The target was the DUF6985 domain-containing protein from Labrys monachus.

Target sequence: MITKLNDPVFGELDQTEWAWIRNYRVSMFGESKEVELEVEWEEPDILPSTEQQETFLKFDRNKNKCFSDIENAIYKYYLSILNNLRNDLGDSADELMPIVSDVNGLKDLVSLQAIIIKPHYGIWENKIVFLLDCTWDTSLGLGVAMIDNKVTEVGEQDIVL

Starting minibinder sequence: MSRSERRVLRILYHYVKRAERGINVNLGEDLAYLDRRAAGFESPRAREMYARLRAELLRVLAR

Predicted structure:
């Protein structure tokens, strides 16, 4: 039984029920913070795979571009849902879903909370999932999926998990 | 444990994490949905993990 692991690529990891975890520093929307990095497994006590290590290294070496792409994808998604949801919100729209002029307008609306390196298995090959809080959906939140360092999905978290 | 079971458990886990951060979550509808999904679990481990996470959620929300 392993509760801590020192992985040659990920460093020191703590065990949970479905992943090895550590803190990871990111910069997003002009804010630097630490978030949870999860290296997910299919079975308990399975060590991070070489493929998960490679996926992480490719992301980590290009993280500024990856986060820029993620920010722009979230902005495009926000604009795509904005009119319908603002109409539903009525007088609350300016508080919960303000009209913004650029990607930086999202900085007070979304906040990254977790990064998940998926098991290298079938549809999850080279897949990283980003979980965010957002002001307009406190129940399901916001999620972004990236495959081979390219954003492939933006939506509610259950879509990307 | 199946992919479907893992997905439900991960949704509940991150729901707990949002609640721990003080984010107001819609407990009634979201939890009822997750409970319906968990009623179909076949894995005993998945059922046990679900029960633990569910109890943790309620404990956090009672604070």
């Amino acid at each position: 039984m392993i509760t801590k692991l020192n992985d040659p690529v990920f460093g020191e990891l703590d065990q949970t029920e479905w992943a090895w975890i550590r803190n990871y520093r990111v910069s997003m929307f002009g804010e630097s913070k630490e978030v949870e990095l999860e290296v997910e497994w299919e079975e308990p006590d399975i060590l991070p795979s070489t493929e998960q290590q490679e996926t992480f290294l490719k992301f980590d070496r290009n993280k500024n571009k990856c986060f820029s792409d993620i920010e722009n994808a979230i902005y495009k998604y926000y604009l795509s849902i904005l009119n319908n949801l603002r109409n539903d919100l009525g007088d609350s729209a300016d508080e919960l879903m303000p009209i913004v002029s650029d990607v930086n307008g999202l900085k007070d609306l979304v906040s990254l909370q977790a990064i998940i390196i998926k098991p290298h298995y079938g549809i999850w090959e080279n897949k990283i999932v980003f979980l965010l809080d957002c002001t307009w959906d406190t129940s399901l939140g916001l999620g972004v999926a990236m495959i081979d360092n390219k954003v492939t999905e933006v939506g509610e978290q259950d879509i990307v998990l | 444990m199946s992919r479907s079971e893992r997905r439900v458990l991960r949704i509940l886990y991150h729901y707990v994490k949002r609640a721990e951060r003080g984010i107001n979550v819609n407990l009634g509808e979201d939890l009822a949905y997750l409970d319906r999904r968990a009623a179909g679990f076949e894995s005993p481990r998945a059922r046990e993990m679900y029960a633990r996470l569910r109890a943790e959620l309620l404990r956090v929300l009672a604070r």

All structures here were computed rather than measured, and every statement about binding is a prediction drawn from the modelled interface.

## Candidate 1

The first mutation, p.Asn26Arg, fell in a binder loop. The starting design, the initial reference, had no reliable docked position, so Asn26 had no assignable contacts. Predicted binding was essentially unchanged. The variant also failed to settle on the target and was set aside.

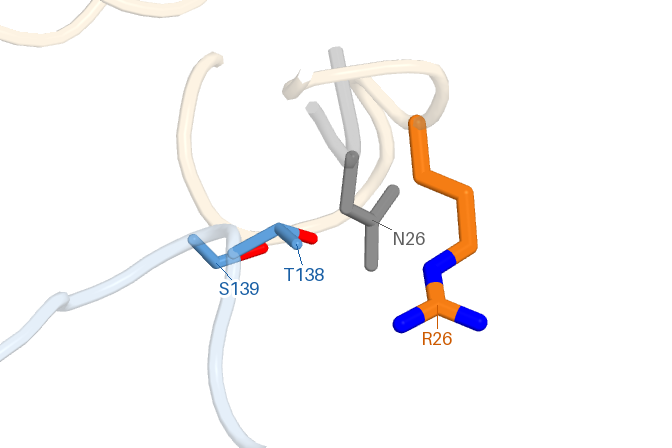
Close-up of p.Asn26Arg near target Thr138 and Ser139, with the old side chain gray, the new one orange and target residues blue. Throughout, dashed lines are the polar contacts of just the one model drawn; the text goes by what most predictions agree on, which may be fewer bonds.

## Candidate 2

This candidate paired p.Tyr13Phe in the binder's helix 1 with p.Arg45Asn in helix 3; neither original residue had known partners. It ranked worse. With neither design dependably placed, contacts could not explain the decline.

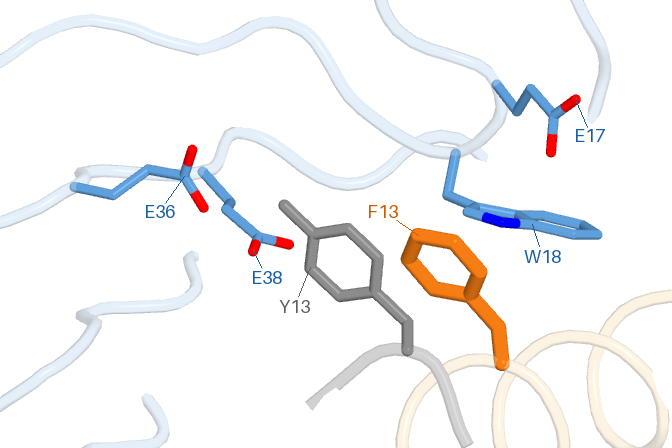
The p.Tyr13Phe site with target Glu17, Trp18, Glu36 and Glu38.

## Candidate 3

Next came p.Ile11Leu in helix 1 and p.Ile23Gly in the following loop, again without established contacts. The modelled interaction held about level. No convincing pose emerged, and the reference stayed.

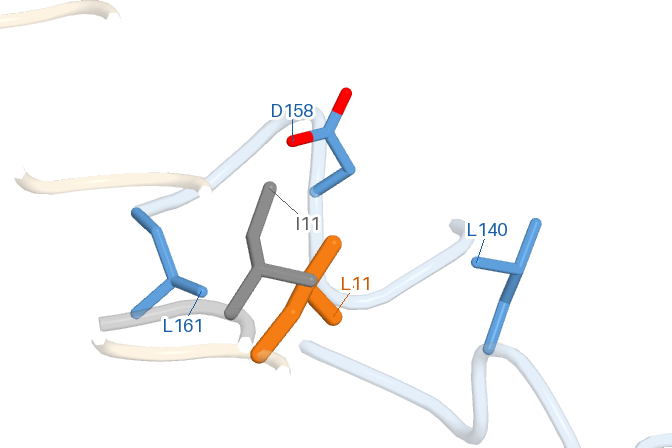
The p.Ile11Leu site with target Leu140, Asp158 and Leu161.

## Candidate 4

The mutation p.His14Trp enlarged a helix 1 residue whose partners were likewise undefined. It was predicted to strengthen binding greatly and became the reference. The binder now docked convincingly, with Trp14 against target Ala114, Ile116, Leu131 and Leu161. The broad indole ring probably covered this hydrophobic patch as the smaller, more polar histidine could not, anchoring the helix.

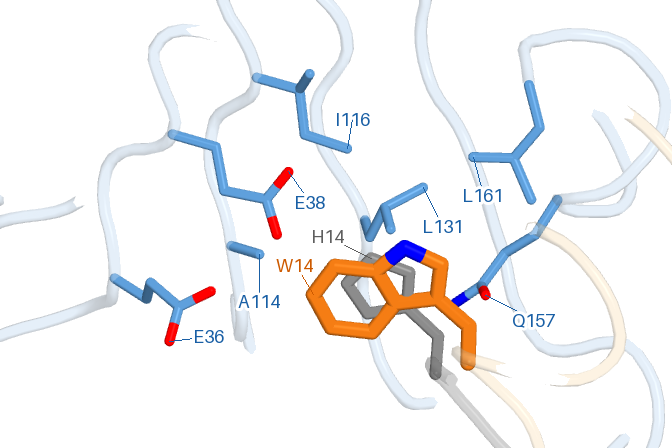
Close-up of p.His14Trp with target residues including Ala114, Ile116, Leu131 and Leu161.

## Candidate 5

Here p.Arg6Lys accompanied p.Ile11Leu, both in helix 1. Binder Arg6 had lain against target Trp18 and Glu40, forming a salt bridge with Glu40 and a hydrogen bond to the Trp41 backbone. Binder Ile11 had touched target Asp158 and Leu161.

The pair ranked far worse, and the pose became uncertain. Lysine's different hydrogen-bonding geometry or leucine's shifted branch might have been responsible; their effects were inseparable.

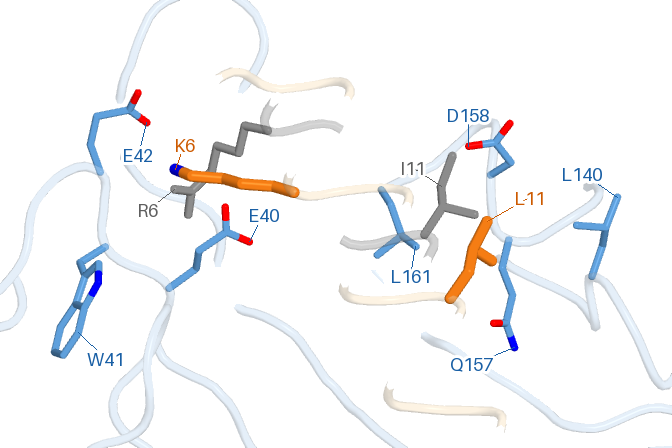
The p.Arg6Lys and p.Ile11Leu sites with target residues including Glu40, Trp41, Asp158 and Leu161.

## Candidate 6

In helix 1, p.Tyr13Lys replaced a ring that rested on target Trp18. The modelled interaction got much weaker, and no dependable pose remained. A flexible, charged chain was probably a poor substitute for aromatic packing.

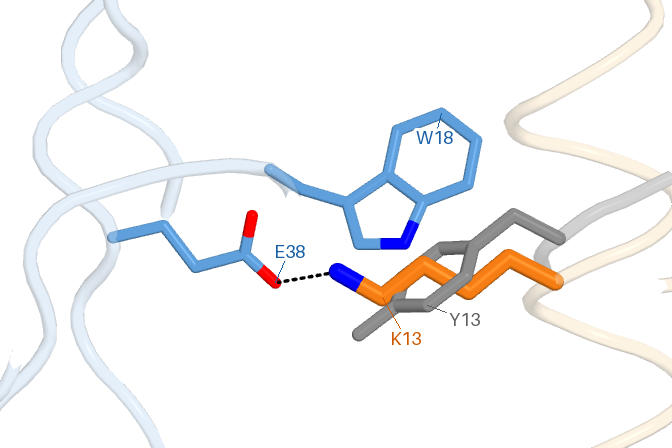
Close-up of p.Tyr13Lys beside target Trp18 and Glu38.

## Candidate 7

Binder Arg52, in helix 3, formed a salt bridge with target Glu17 before p.Arg52Leu. The mutation was predicted to weaken binding sharply. Docking became unreliable, plausibly because leucine could not pair with the carboxylate.

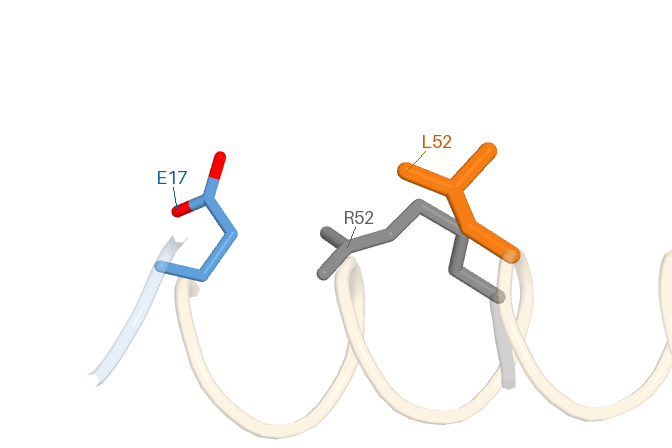
Close-up of p.Arg52Leu beside target Glu17.

## Candidate 8

With p.Arg6Val, the binder arginine touching target Trp18, Glu40 and Trp41 was changed alone. This candidate ranked far worse and had no settled pose. Short, nonpolar valine presumably lacked both the reach and the hydrogen-bond donors that suited Glu40.

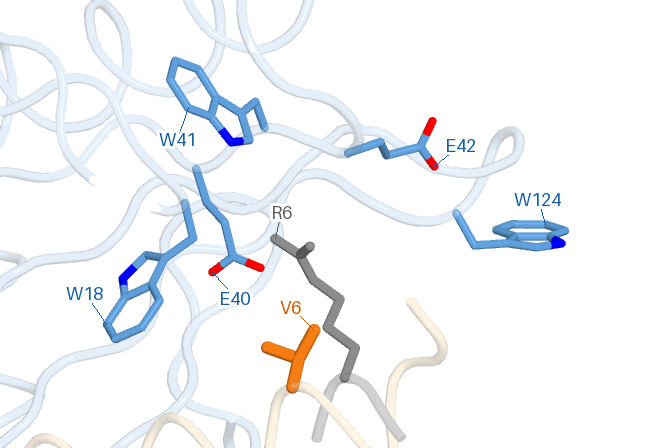
The p.Arg6Val site with target residues including Trp18, Glu40 and Trp41.

## Candidate 9

The loop mutation p.Asn24Asp altered a binder residue whose backbone hydrogen-bonded to target Thr138. Predicted binding fell steeply, and the placement became doubtful. Aspartate could make the same backbone bond, so that contact did not explain the loss; added negative charge near an acidic target was one possibility.

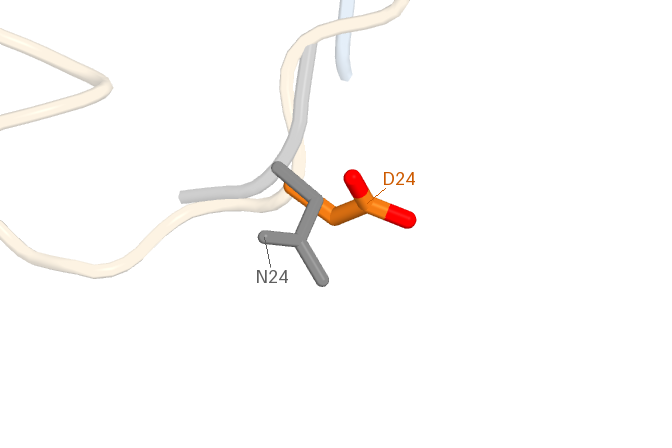
Close-up of p.Asn24Asp, with no target residue near enough to draw.

## Candidate 10

Both p.Arg7Tyr and p.Arg18Leu removed helix 1 arginines. Binder Arg7 had hydrogen-bonded to the target's Asp158 backbone and touched Leu161. Binder Arg18 had bonded to target Gln157 and the backbones of Thr138 and Ser139.

The modelled interaction became far weaker, with no trustworthy pose. Losing long hydrogen-bond donors was a likely cause, though neither mutation could be singled out.

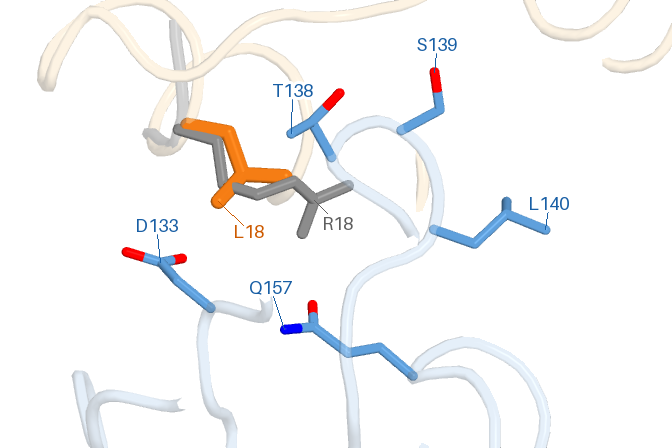
The p.Arg18Leu variant laid onto the earlier design's pose, with target residues including Thr138, Ser139 and Gln157.

## Candidate 11

This candidate combined p.Arg6His with p.Asp30Glu in helix 2. Binder Arg6 had engaged target Trp18, Glu40 and Trp41, while binder Asp30 had hydrogen-bonded to target Ser139 and touched Leu140. It ranked better and replaced the reference.

His6 kept the packing and hydrogen-bonded to Glu40, suggesting that a salt bridge there was dispensable. Glu30 retained only Leu140. Binder Tyr15 gained a hydrogen bond to target Asp158, and binder Arg18 and Leu27 gained packing on target Leu140 and Ser139 respectively, while binder Arg21 lost its bond to target Gln113. A slight reseating may have helped, but neither mutation was tested alone.

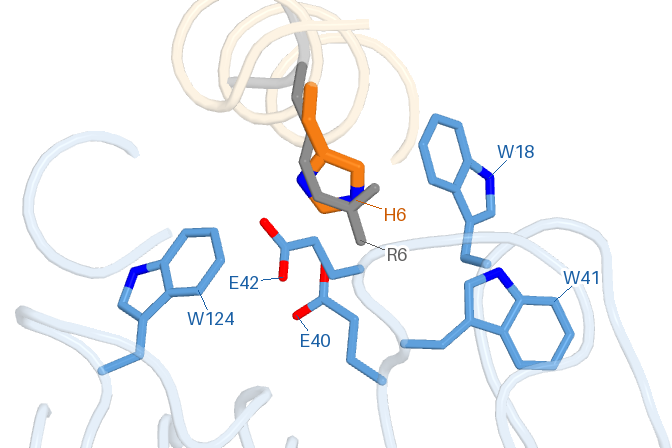
The p.Arg6His site with target residues including Trp18, Glu40 and Trp41.

## Candidate 12

The mutation p.Gly22Ser added a side chain at a binder loop position with no consistent target contact. It was predicted to strengthen binding substantially and was carried forward.

Ser22 only grazed target Thr138. Binder Arg18 gained packing on target Gln157, while binder Arg3, Tyr15 and Ile23 each lost an interaction. These shifts hardly explained the gain; serine may have steadied the loop by restricting its backbone.

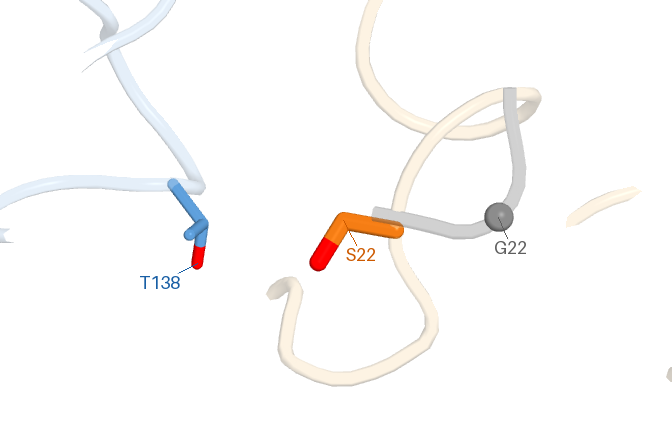
Close-up of p.Gly22Ser beside target Thr138.

## Candidate 13

In helix 1, p.Ile11Tyr enlarged the residue lying against target Asp158 and Leu161. The result ranked far worse.

Tyr11 kept only Asp158. Binder Arg7 lost its Asp158 backbone bond and Leu161 packing, binder Tyr15 lost its Asp158 bond, and binder His6 and Arg7 met target Trp124. The bulky ring probably displaced the helix.

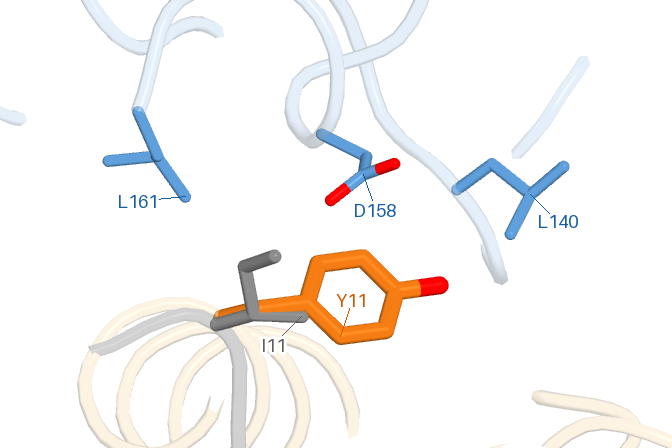
Close-up of p.Ile11Tyr with target Leu140, Asp158 and Leu161.

## Candidate 14

Binder Glu30, resting on target Leu140, was shortened and neutralized by p.Glu30Asn. Predicted binding scarcely moved, and the reference was retained. Asn30 merely brushed Leu140, which binder Tyr15 now contacted. The charge at position 30 apparently mattered little.

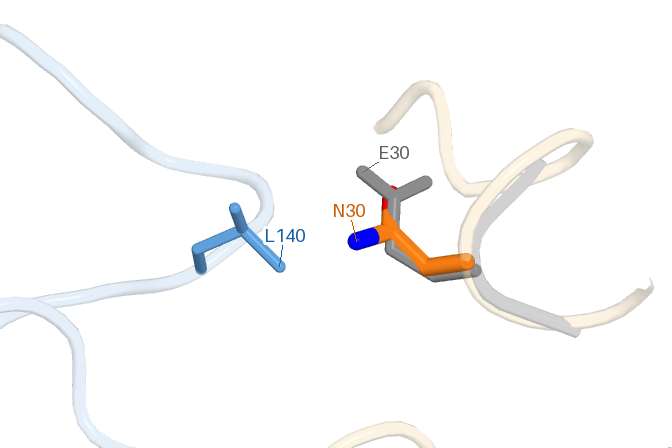
Close-up of p.Glu30Asn beside target Leu140.

## Candidate 15

Helix 1 received p.Arg7Val and p.Leu9Met together. Binder Arg7 had hydrogen-bonded to the backbones of target Asp158 and Leu161 and lain against Leu161; binder Leu9 had touched target Trp18.

The modelled interaction got much weaker, and docking became uncertain. Valine's inability to make those bonds was a plausible cause, but methionine could also have contributed.

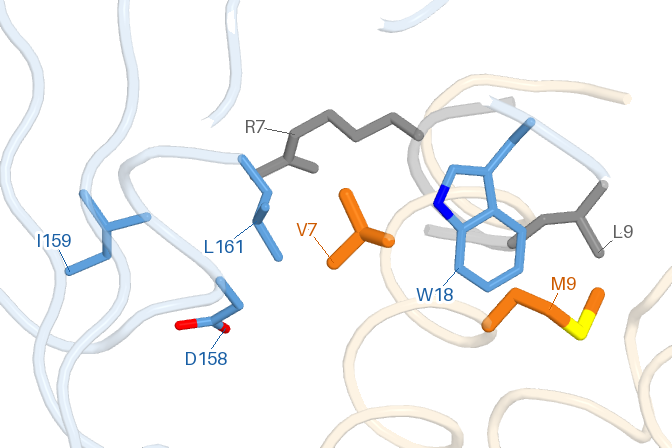
The p.Arg7Val and p.Leu9Met sites with target Trp18, Asp158, Ile159 and Leu161.

## Candidate 16

The mutation p.Arg10Lys conserved a helix 1 charge. Binder Arg10 had packed against target Trp18 and Glu40 and formed salt bridges with Glu38 and Glu40. The candidate ranked worse.

Lys10 kept all these interactions, although binder Ile11 slipped off target Asp158. The contacts offered little explanation; arginine's flat guanidinium group may have spanned the glutamates better.

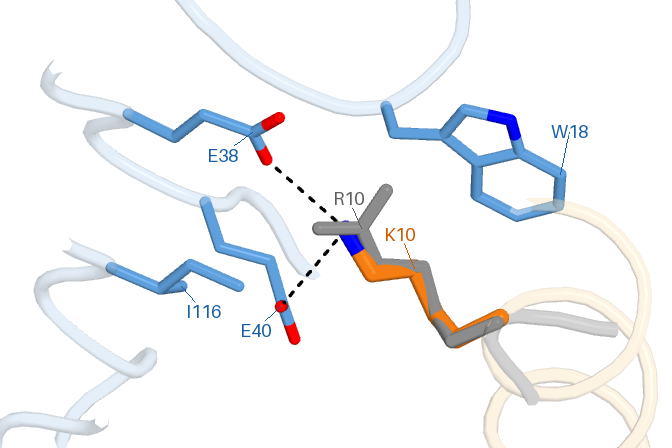
Close-up of p.Arg10Lys with target Trp18, Glu38, Glu40 and Ile116.

## Candidate 17

Here p.Arg18His in helix 1 joined p.Leu53Tyr in helix 3. Binder Arg18 had hydrogen-bonded to target Gln157 and the Ser139 backbone, and packed against Leu140 and Gln157. Binder Leu53 had touched target Trp18. Together, the mutations were predicted to weaken binding severely.

His18 left Leu140 and Gln157 for target Asp133, Thr138 and Ser139. Tyr53 kept its packing and added hydrogen bonds to target Glu17 and Trp18. Binder His6 met target Glu42 and Trp124, while binder Arg10 approached the like-charged target Lys118. A shifted pose may have outweighed the new bonds, with either mutation responsible.

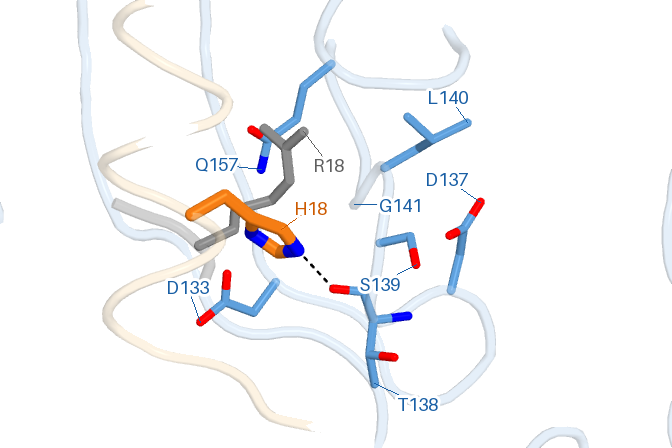
The p.Arg18His site with target residues including Asp133, Thr138, Ser139, Leu140 and Gln157.

## Candidate 18

In helix 1, p.Tyr15His replaced a ring that touched and hydrogen-bonded to target Asp158. It ranked about the same, leaving the reference in place. His15 only skimmed target Ser139, Leu140 and Asp158, and binder Ile11 lost its Asp158 contact. Those interactions seemed to contribute little.

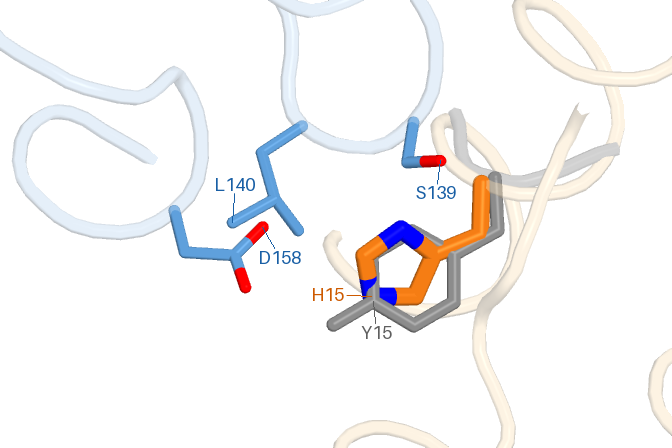
Close-up of p.Tyr15His with target Ser139, Leu140 and Asp158.

## Best design and target preferences

Candidate 12 was the best overall, carrying p.Arg6His, p.His14Trp, p.Gly22Ser and p.Asp30Glu. It ranked far better than the start and had a confidently modelled interface.

Final sequence: MSRSEHRVLRILYWYVKRAERSINVNLGEELAYLDRRAAGFESPRAREMYARLRAELLRVLAR

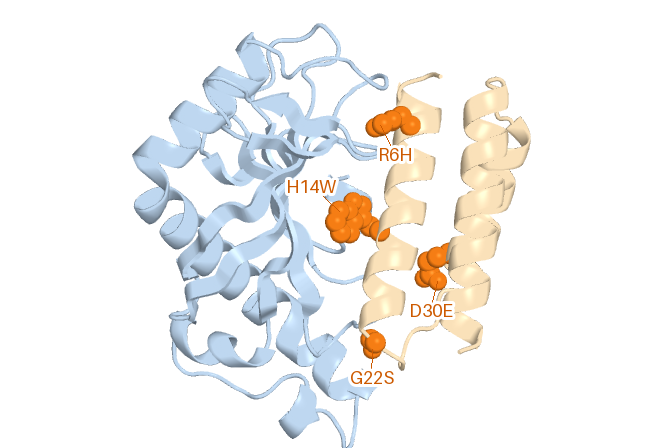
The final complex, with the target pale blue, the binder pale orange and side chains differing from the start as orange spheres.

The predictions favored an interface centered on binder helix 1, with tryptophan at position 14 covering target Ala114, Ile116, Leu131 and Leu161. Binder Tyr13, Leu9, Met49 and Leu53 supplied aromatic and hydrophobic packing around target Trp18. Target acids were best met by binder Arg10 at Glu38 and Glu40, Arg52 at Glu17, and a hydrogen-bonding residue such as His6 at Glu40.

The predictions also favored serine over glycine at binder position 22 and asparagine over aspartate at 24. Binder Arg7 and Arg18, which reached target backbone groups, appeared worth keeping, though they were changed only alongside other mutations. Binder positions 15 and 30 tolerated histidine and asparagine respectively.

The single changes to avoid, by these predictions, were valine at binder position 6, lysine at 10 or 13, bulky tyrosine at 11, aspartate at 24 and leucine at 52.